# Shaping a minibinder against a dirigent protein

The target is a dirigent protein from Peptococcaceae bacterium.

Target sequence: MALPDGSSSCLISALFDSFPIGRLTSIGVPNGFWTGGYGSFRDGVAFLTNAQLFDNSGTAVGAVQLVVNIPIAQITYVV

Starting binder sequence: DDDTNYFFYRPKKDDDDKIKNIIVSVLGDVKEPEFDPDDNLYIFKIPPIKDEDELLKKIKKLHKLLSKLQQ

The two are predicted to dock like this:
């Protein structure tokens, strides 16, 4: 059964909404991946807390960030 | 079912079978993915990984393998 209102993008939002807050989550982006605690998903933006960026080789880059905003358009995977 | 995890992936060219093989090799058996054409995503349900050290090790391995496909 398909809902016409917002159904075209609701699958991702529903899946993120199912994540418990603070879940250890990794989010892939074109230049590496972030690992941190899941905060929320709003308006097409995923929030991670205490997040560390890793480059494509798996090497930590920069300092841990208290909050990171990741637009869904940059997300290549989430685990 | 309370601990079900998800893997979301944006396919590029001709990646579908290769991505599935990588996911199985690193994360274990997964069911057939759902495809969301509006967001261009494959969505896999994967077994939960509760050990934090194991999760990080697996994600590093997963990312290295996925990065090779983007060359």
């Amino acid at each position: 059964m398909a809902l016409p209102d917002g159904s075209s993008s609701c699958l991702i939002s529903a899946l993120f909404d199912s994540f418990p807050i603070g879940r250890l989550t990794s989010i892939g982006v074109p230049n590496g991946f972030w690992t941190g605690g899941y905060g929320s998903f709003r308006d097409g933006v995923a929030f991670l807390t205490n997040a560390q960026l890793f480059d494509n080789s798996g090497t930590a880059v920069g300092a841990v960030q208290l909050v990171v905003n990741i637009p869904i358009a940059q997300i290549t995977y989430v685990v | 079912d309370d601990d079900t995890n998800y893997f979301f992936y944006r396919p590029k060219k001709d990646d579908d079978d290769k991505i599935k093989n990588i996911i199985v090799s690193v994360l274990g058996d997964v069911k057939e993915p759902e495809f969301d054409p509006d967001d261009n995503l494959y969505i896999f349900k994967i077994p939960p990984i509760k050990d934090e050290d194991e999760l990080l090790k697996k994600i590093k391995k997963l990312h290295k393998l996925l990065s090779k496909l983007q060359q």

Every structure and binding effect described here is a computational prediction, not a measurement.

## H63->T

H63, in the binder's second helix, lies against target G32, F33, N56 and Y77, and hydrogen-bonds to N56 and Y77. Is threonine here likely to make the binder stickier?

No, likely less sticky, so the starting sequence remains the parent. T63 keeps the hydrogen bond to Y77 but no longer packs against that ring or bonds to N56. The shorter side chain probably cannot span the site as histidine does.

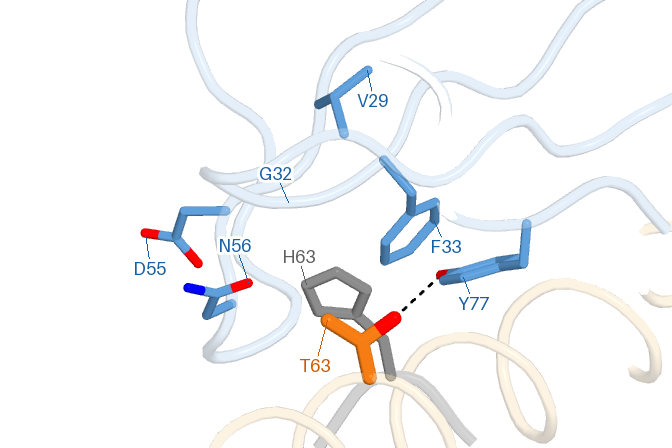
H63->T near target G32, F33, N56 and Y77, with the old side chain gray, the new one orange and target residues blue. Throughout, dashed lines are the polar contacts of just the one model drawn; a bond that most other predictions lack is treated as absent in the text.

## Y6->L

Y6, in the binder's first strand, rests on L15 of the target's helix. Would leucine be a step backward?

No, it is a predicted step forward, and Y6->L enters the parent sequence. L6 only brushes target V78 and V79, while binder L56 gains contact with target F33. Other contacts disappear, so the gain is hard to explain locally. Removing the bulky ring may let the strand settle differently.

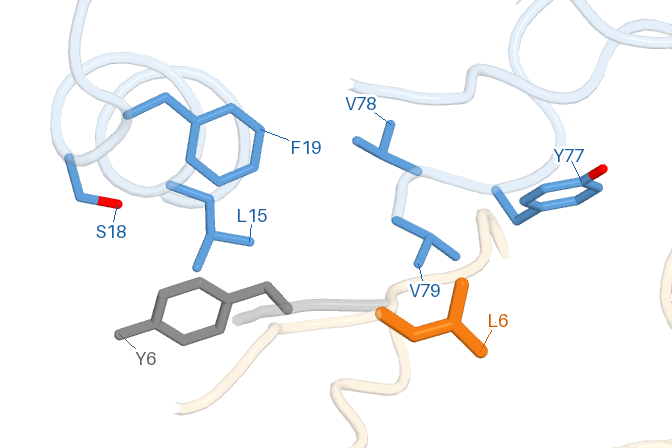
Y6->L with target L15, Y77, V78 and V79.

## N5->M/F7->M/S67->V

In the first strand, N5 now grazes target R23 and V79, and F7 grazes Y77 and V78. S67, in the second helix, touches target N56. Are two methionines and a valine worth it?

Not for binding, as no change is expected, and the parent stays. M5 reaches target L15, M7 packs on I12, L15 and V78 and pairs with V78's backbone, and V67 still touches N56. Binder I43 and H63 lose packing elsewhere, which may cancel the gains.

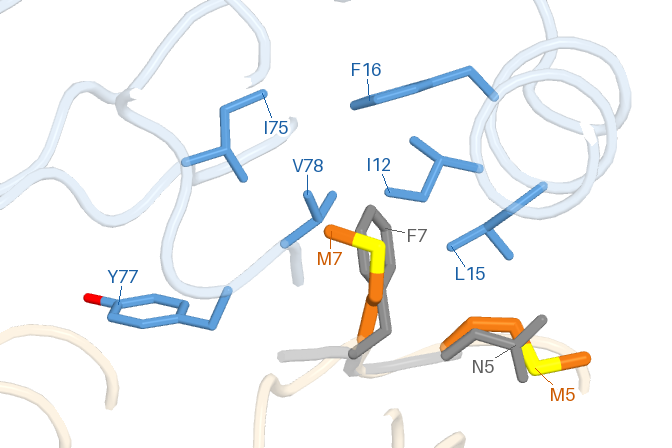
F7->M and N5->M with target I12, L15, F16 and V78.

## F7->Y/L41->I

Binder F7 is at the fringe of target Y77 and V78, while L41, in the third strand, packs on target L11 and I12. Is it true that tyrosine and isoleucine, respectively, make a weaker binder?

No, predicted binding barely shifts, and neither is kept. Y7 is as loosely engaged as F7, so its hydroxyl seems to add little. I41 only skims I12, a loss the design appears to tolerate.

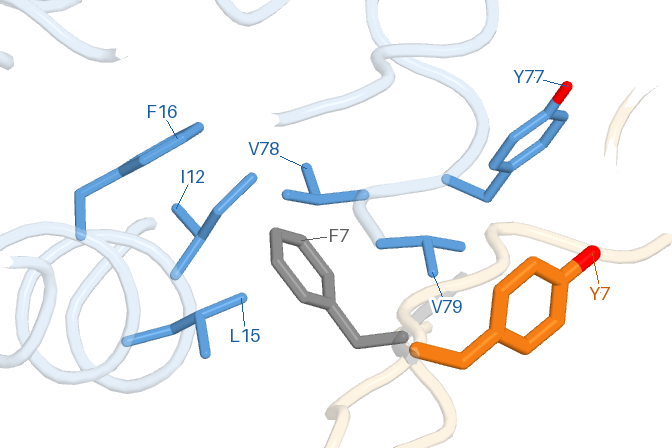
F7->Y with target L15, Y77, V78 and V79.

## N5->L

Binder N5 has only glancing contact with target R23 and V79. Suppose you are deciding whether to order the leucine variant: should it bind better or worse than the parent?

Neither, it is predicted to be about the same, and is set aside. L5 comes near target L15, R23, V78 and V79 without settling on any. A greasy side chain probably earns little unless it is buried.

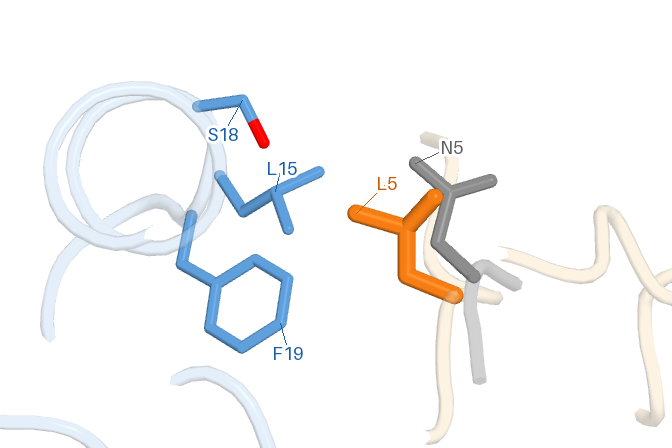
N5->L with target L15, S18 and F19.

## F7->L/E52->Y/L56->H

F7 still skims target Y77 and V78. In the binder's second helix, E52 touches target L24, and L56 lies on F33 and F54. Are these three substitutions likely to make the binder stickier?

No, binding is likely unchanged, and the parent stands. L7 packs on target V78, Y52 covers L24 and T35, and H56 keeps the aromatic contacts while adding a hydrogen bond to G58's backbone. Binder K60, however, leaves F33 and F54, so the helix may simply trade contacts.

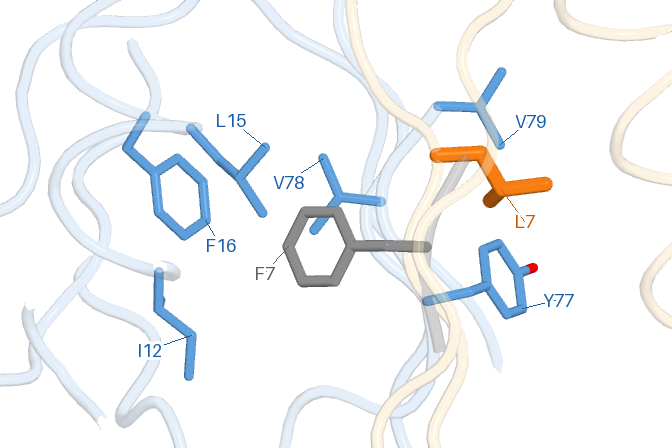
F7->L with target I12, L15, Y77 and V78.

## N5->T/F8->L

Both first-strand residues are loosely engaged, N5 with target R23 and V79, and F8 with T76 and Y77. Would threonine and leucine be a step backward?

No, the prediction is a step forward, and both join the parent sequence. T5's backbone hydrogen-bonds to target R23, and L8 packs on Y77. Binder T4 also bonds to R23, Y9 gains target I12 and I75, and F7 now sits among I12, L15, F16, F19 and V78, pairing with V78's backbone.

F8 held much that place in the starting design, which suggests that the strand has slid by one residue. Threonine suits strands and may help, but neither substitution can be credited alone.

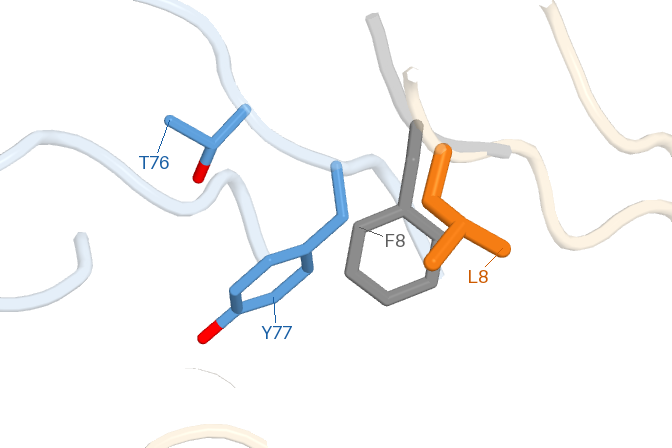
F8->L with target T76 and Y77.

## I49->W/I59->F/K60->Y

I49, in a binder loop, just reaches target L24. In the second helix, I59 packs on target S26, F33 and V79, and K60 on F33 and G58. Are three aromatic replacements worth it?

Probably not: binding is predicted to fall, and the variant is dropped. W49 meets target V79, F59 spreads onto L24, T25 and T35, and Y60 adds S57. Yet binder T5 loses its bond to R23, and Y9 comes off I75 and T76. The extra bulk may cover more surface at the cost of the strand's fit.

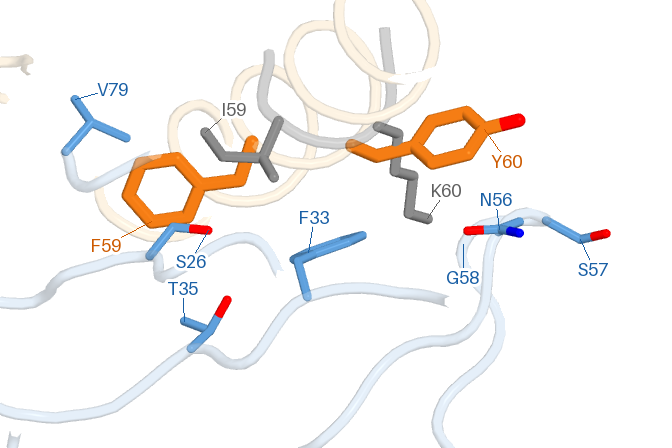
I59->F and K60->Y with target S26, F33, T35, S57, G58 and V79.

## F7->L/L27->F/H63->T

Binder F7 sits against target I12, L15, F16, F19 and V78. L27, in the first helix, has no lasting target contact, and H63 packs and hydrogen-bonds around target N56 and Y77. Is it true that changing all three weakens the binder?

No, it is predicted to become stronger, and all three are carried forward. L7 packs on target L11, I12 and L15 and keeps the backbone bond to V78. Binder T5 gains L15 and L6 gains Y77, though the bonds to R23 go. F27 stays off the interface, and T63 keeps its bond to Y77.

Leucine may fit the target's helix more snugly with the strand in this position. The credit belongs to the set, however: H63->T alone was unfavorable earlier, and F7->L was part of a neutral variant.

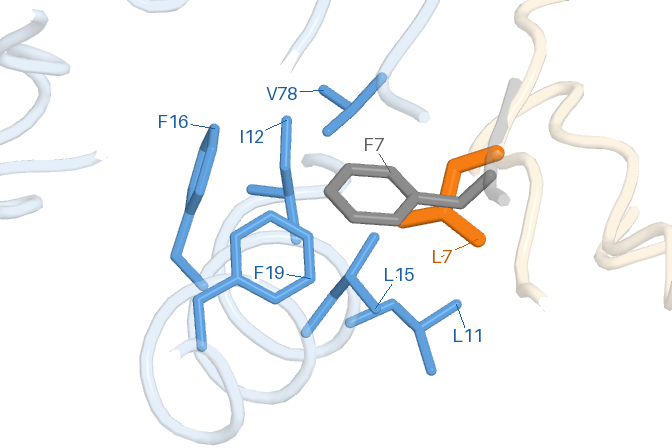
F7->L with target L11, I12, L15, F16, F19 and V78.

## I23->V/L62->F

I23, in the binder's first helix, makes no stable target contact, and L62, in the second, leans on target Y77. If you order this variant, should you expect better or worse binding?

Neither, the prediction is about level, so the parent is retained. V23 remains away from the target. F62 packs on Y77 while binder I59 loses it, so the ring may only displace a neighbor's contact.

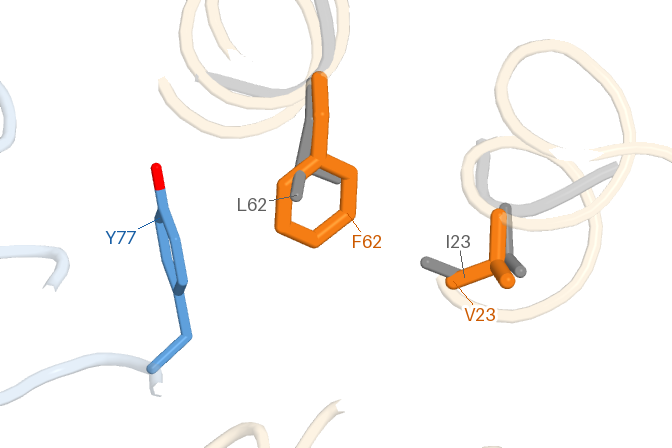
L62->F and I23->V with target Y77.

## L55->Y

L55, in the binder's second helix, is only just in reach of target L24. Is tyrosine likely to make the binder stickier?

No, binding likely stays as it is, and L55 remains. Y55 packs on target L24 and S26 and hydrogen-bonds to S26 and to the backbones of S26 and V79. Such bonds must replace bonds to water, which may be why they bring no net gain.

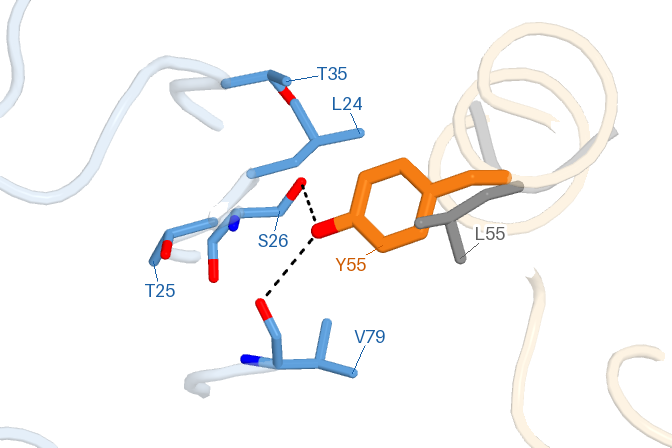
L55->Y with target L24, S26 and V79.

## L7->F/K60->E

Binder L7 nestles against target L11, I12 and L15 and pairs with V78's backbone. K60 lies along target F33, F54 and G58, bonding to G58's backbone. Would phenylalanine and glutamate be a step backward?

Yes, predicted binding worsens sharply, and the pair is discarded. The modelled complex is too uncertain to read contacts from. The ring may crowd the strand, and glutamate cannot donate a hydrogen bond as lysine does, but the two effects cannot be separated.

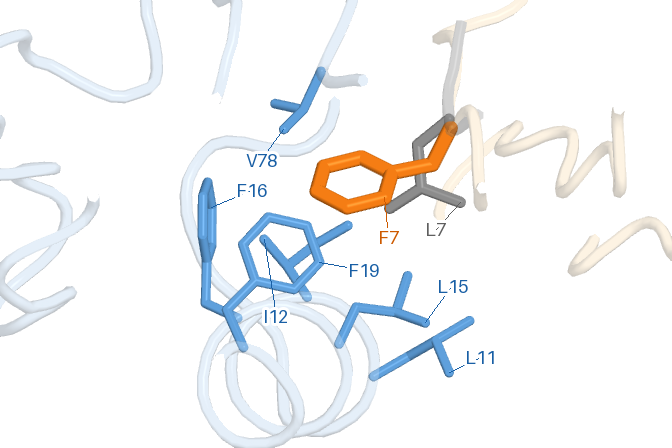
L7->F with target L11, I12, L15 and V78.

## E52->D/L55->Y

Both second-helix residues face target L24, which E52 rests on and L55 grazes. Is it worth shortening the acid and adding the tyrosine?

Not for binding, since no change is expected, and the parent carries on. D52 still touches L24, and Y55 repeats its bonds to target S26 and V79. As L55->Y was neutral alone, the acid's length seems to matter little.

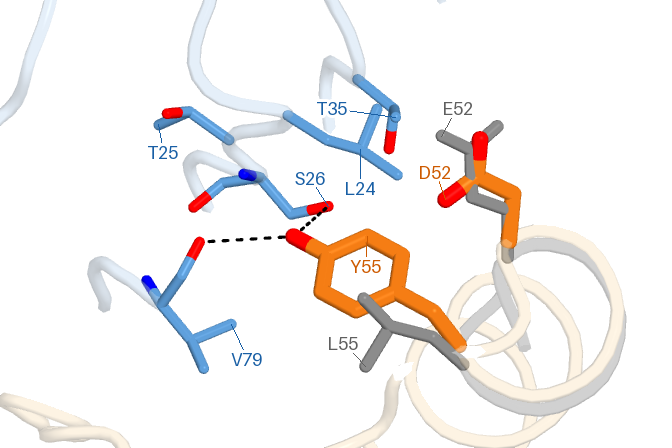
L55->Y and E52->D with target L24, S26 and V79.

## L55->Y/L65->E/S67->V

Along the binder's second helix, L55 brushes target L24, L65 has no persistent target contact, and S67 touches target N56. Is it true that this combination makes a weaker binder?

Yes, it is predicted to be weaker, and is not kept. Y55 makes its familiar bonds, V67 stays on N56 and E65 remains off the target, while binder T63 loses target G32. With L55->Y neutral alone, suspicion falls on the other two. A charge at 65 could disturb the binder's own packing, and valine is a poor helix former.

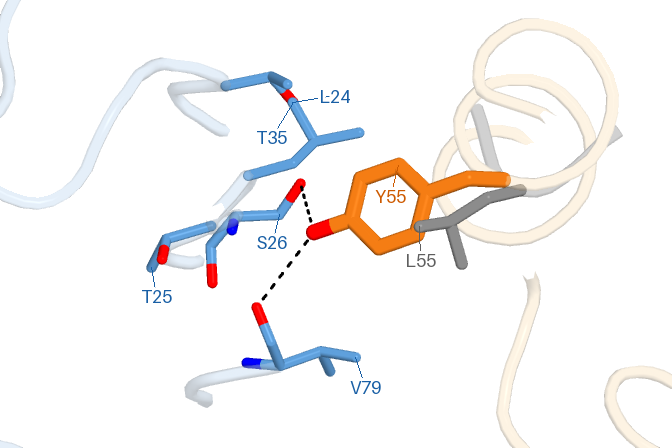
L55->Y with target L24, T25, S26, T35 and V79.

## T4->S/L7->F/P48->S

In the binder's first strand, T4 skims target R23 and V79, and L7 packs on L11, I12 and L15. P48 is in a loop without steady target contact. Should an order of this variant bring better or worse binding?

Worse, with a large predicted drop, so the parent holds. Neither serine engages the target. F7 turns to target Y77 and V79 and loses the backbone bond to V78, while binder L6 and L8 take over the target's helix.

The strand appears to slip back toward its starting arrangement. L7->F is common to two steep declines, making it the main suspect, although it is never tested alone and an earlier parent accommodated F7.

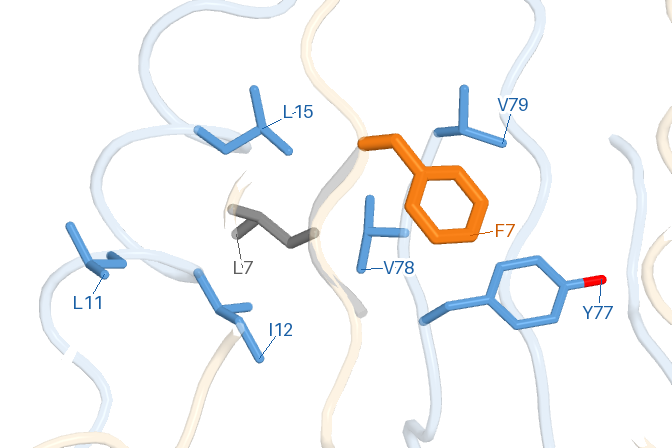
L7->F with target L11, I12, L15, Y77 and V79.

## D39->N/L56->M

D39, in a binder loop, touches target S7 and S8 and bonds to S8's backbone. Binder L56 rests on target F33 and F54. Are asparagine and methionine likely to make the binder stickier?

No, likely less sticky, and both are left behind. N39 keeps the S8 bond but loses S7, and M56 adds target T35. Binder I59 leaves Y77, and K60 loses its bond to G58. Methionine may nudge the helix, or the neutral amide may hold the loop less firmly.

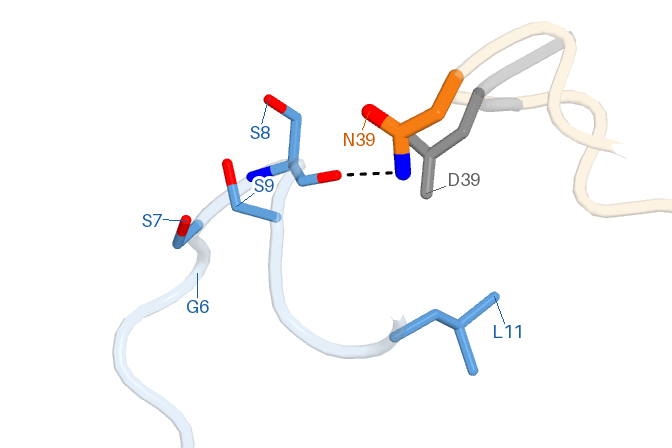
D39->N with target S7, S8 and L11.

## L7->I/K60->T

Binder L7 contacts target L11, I12 and L15, and K60 stretches over F33 and F54 to bond with G58's backbone. Would isoleucine and threonine be a step backward?

Yes, predicted binding worsens greatly, and the parent is unchanged. I7 keeps the backbone pairing but exchanges target L11 for V78. T60 touches only S57 and G58, losing the aromatic contacts and the hydrogen bond. Threonine is probably too short to do lysine's job, though isoleucine's different branching may also contribute.

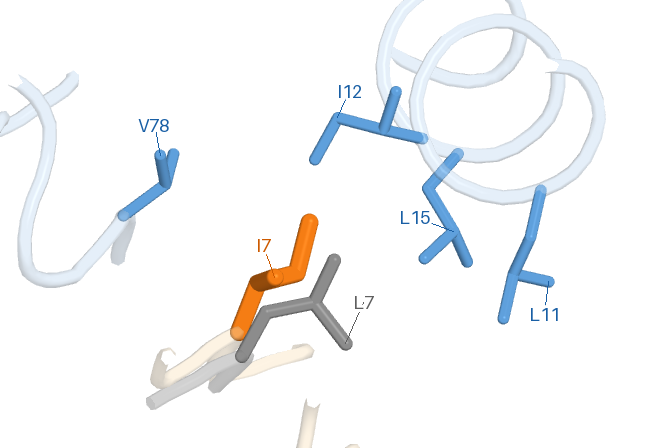
L7->I with target L11, I12, L15 and V78.

## Q70->N

Q70, near the binder's C-terminus, has no regular contact with the target. Is shortening it to asparagine worth it?

Not for binding; no change is expected, and Q70 stays. N70 is equally detached, which probably explains the indifference.

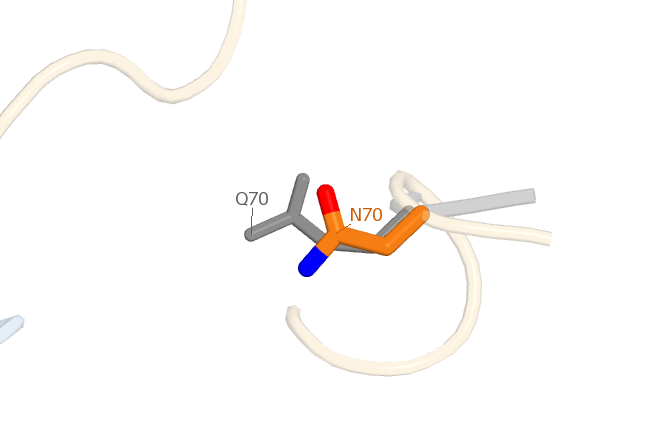
Q70->N, with no target residue close enough to be drawn.

## What the target wants from a binder

The best design carries N5->T/Y6->L/F7->L/F8->L/L27->F/H63->T. It is predicted to bind far better than the start, with a confidently modelled interface.

Final binder sequence: DDDTTLLLYRPKKDDDDKIKNIIVSVFGDVKEPEFDPDDNLYIFKIPPIKDEDELLKKIKKLTKLLSKLQQ

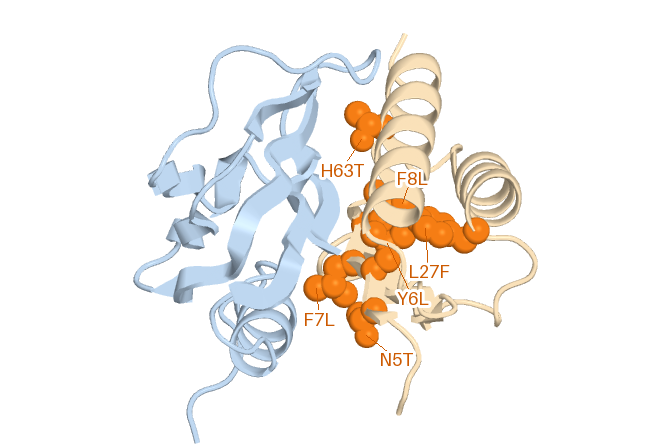
The final complex, with the target pale blue, the binder pale orange and side chains that differ from the start as orange spheres.

The predictions favor a binder strand that pairs with the target's strand, L7 with target V78 and Y9 with target T76. Its side chains work on both faces: T5 and L7 meet the target's helix, while L6 and L8 lie on target Y77. Leucine is preferred to the original aromatics at positions 6 to 8, though only Y6->L is isolated. Binder D36 and L41 also touch target L11, and D39 holds the loop at target S8.

In the binder's second helix, the predictions favor aliphatic L56 and I59 over the patch around target F33, and a long hydrogen-bond donor, K60, reaching target G58. L62, T63 and L66 gather around target Y77, with threonine at 63 supported only in combination.

The substitutions to avoid, all seen in combinations with weaker predicted binding, are phenylalanine or isoleucine in place of L7, glutamate or threonine in place of K60, aromatics together at 49, 59 and 60, L65->E with S67->V, and D39->N with L56->M. Extra hydrogen bonds from position 55 bring no predicted gain. What seems to count most is how well the first strand sits against the target.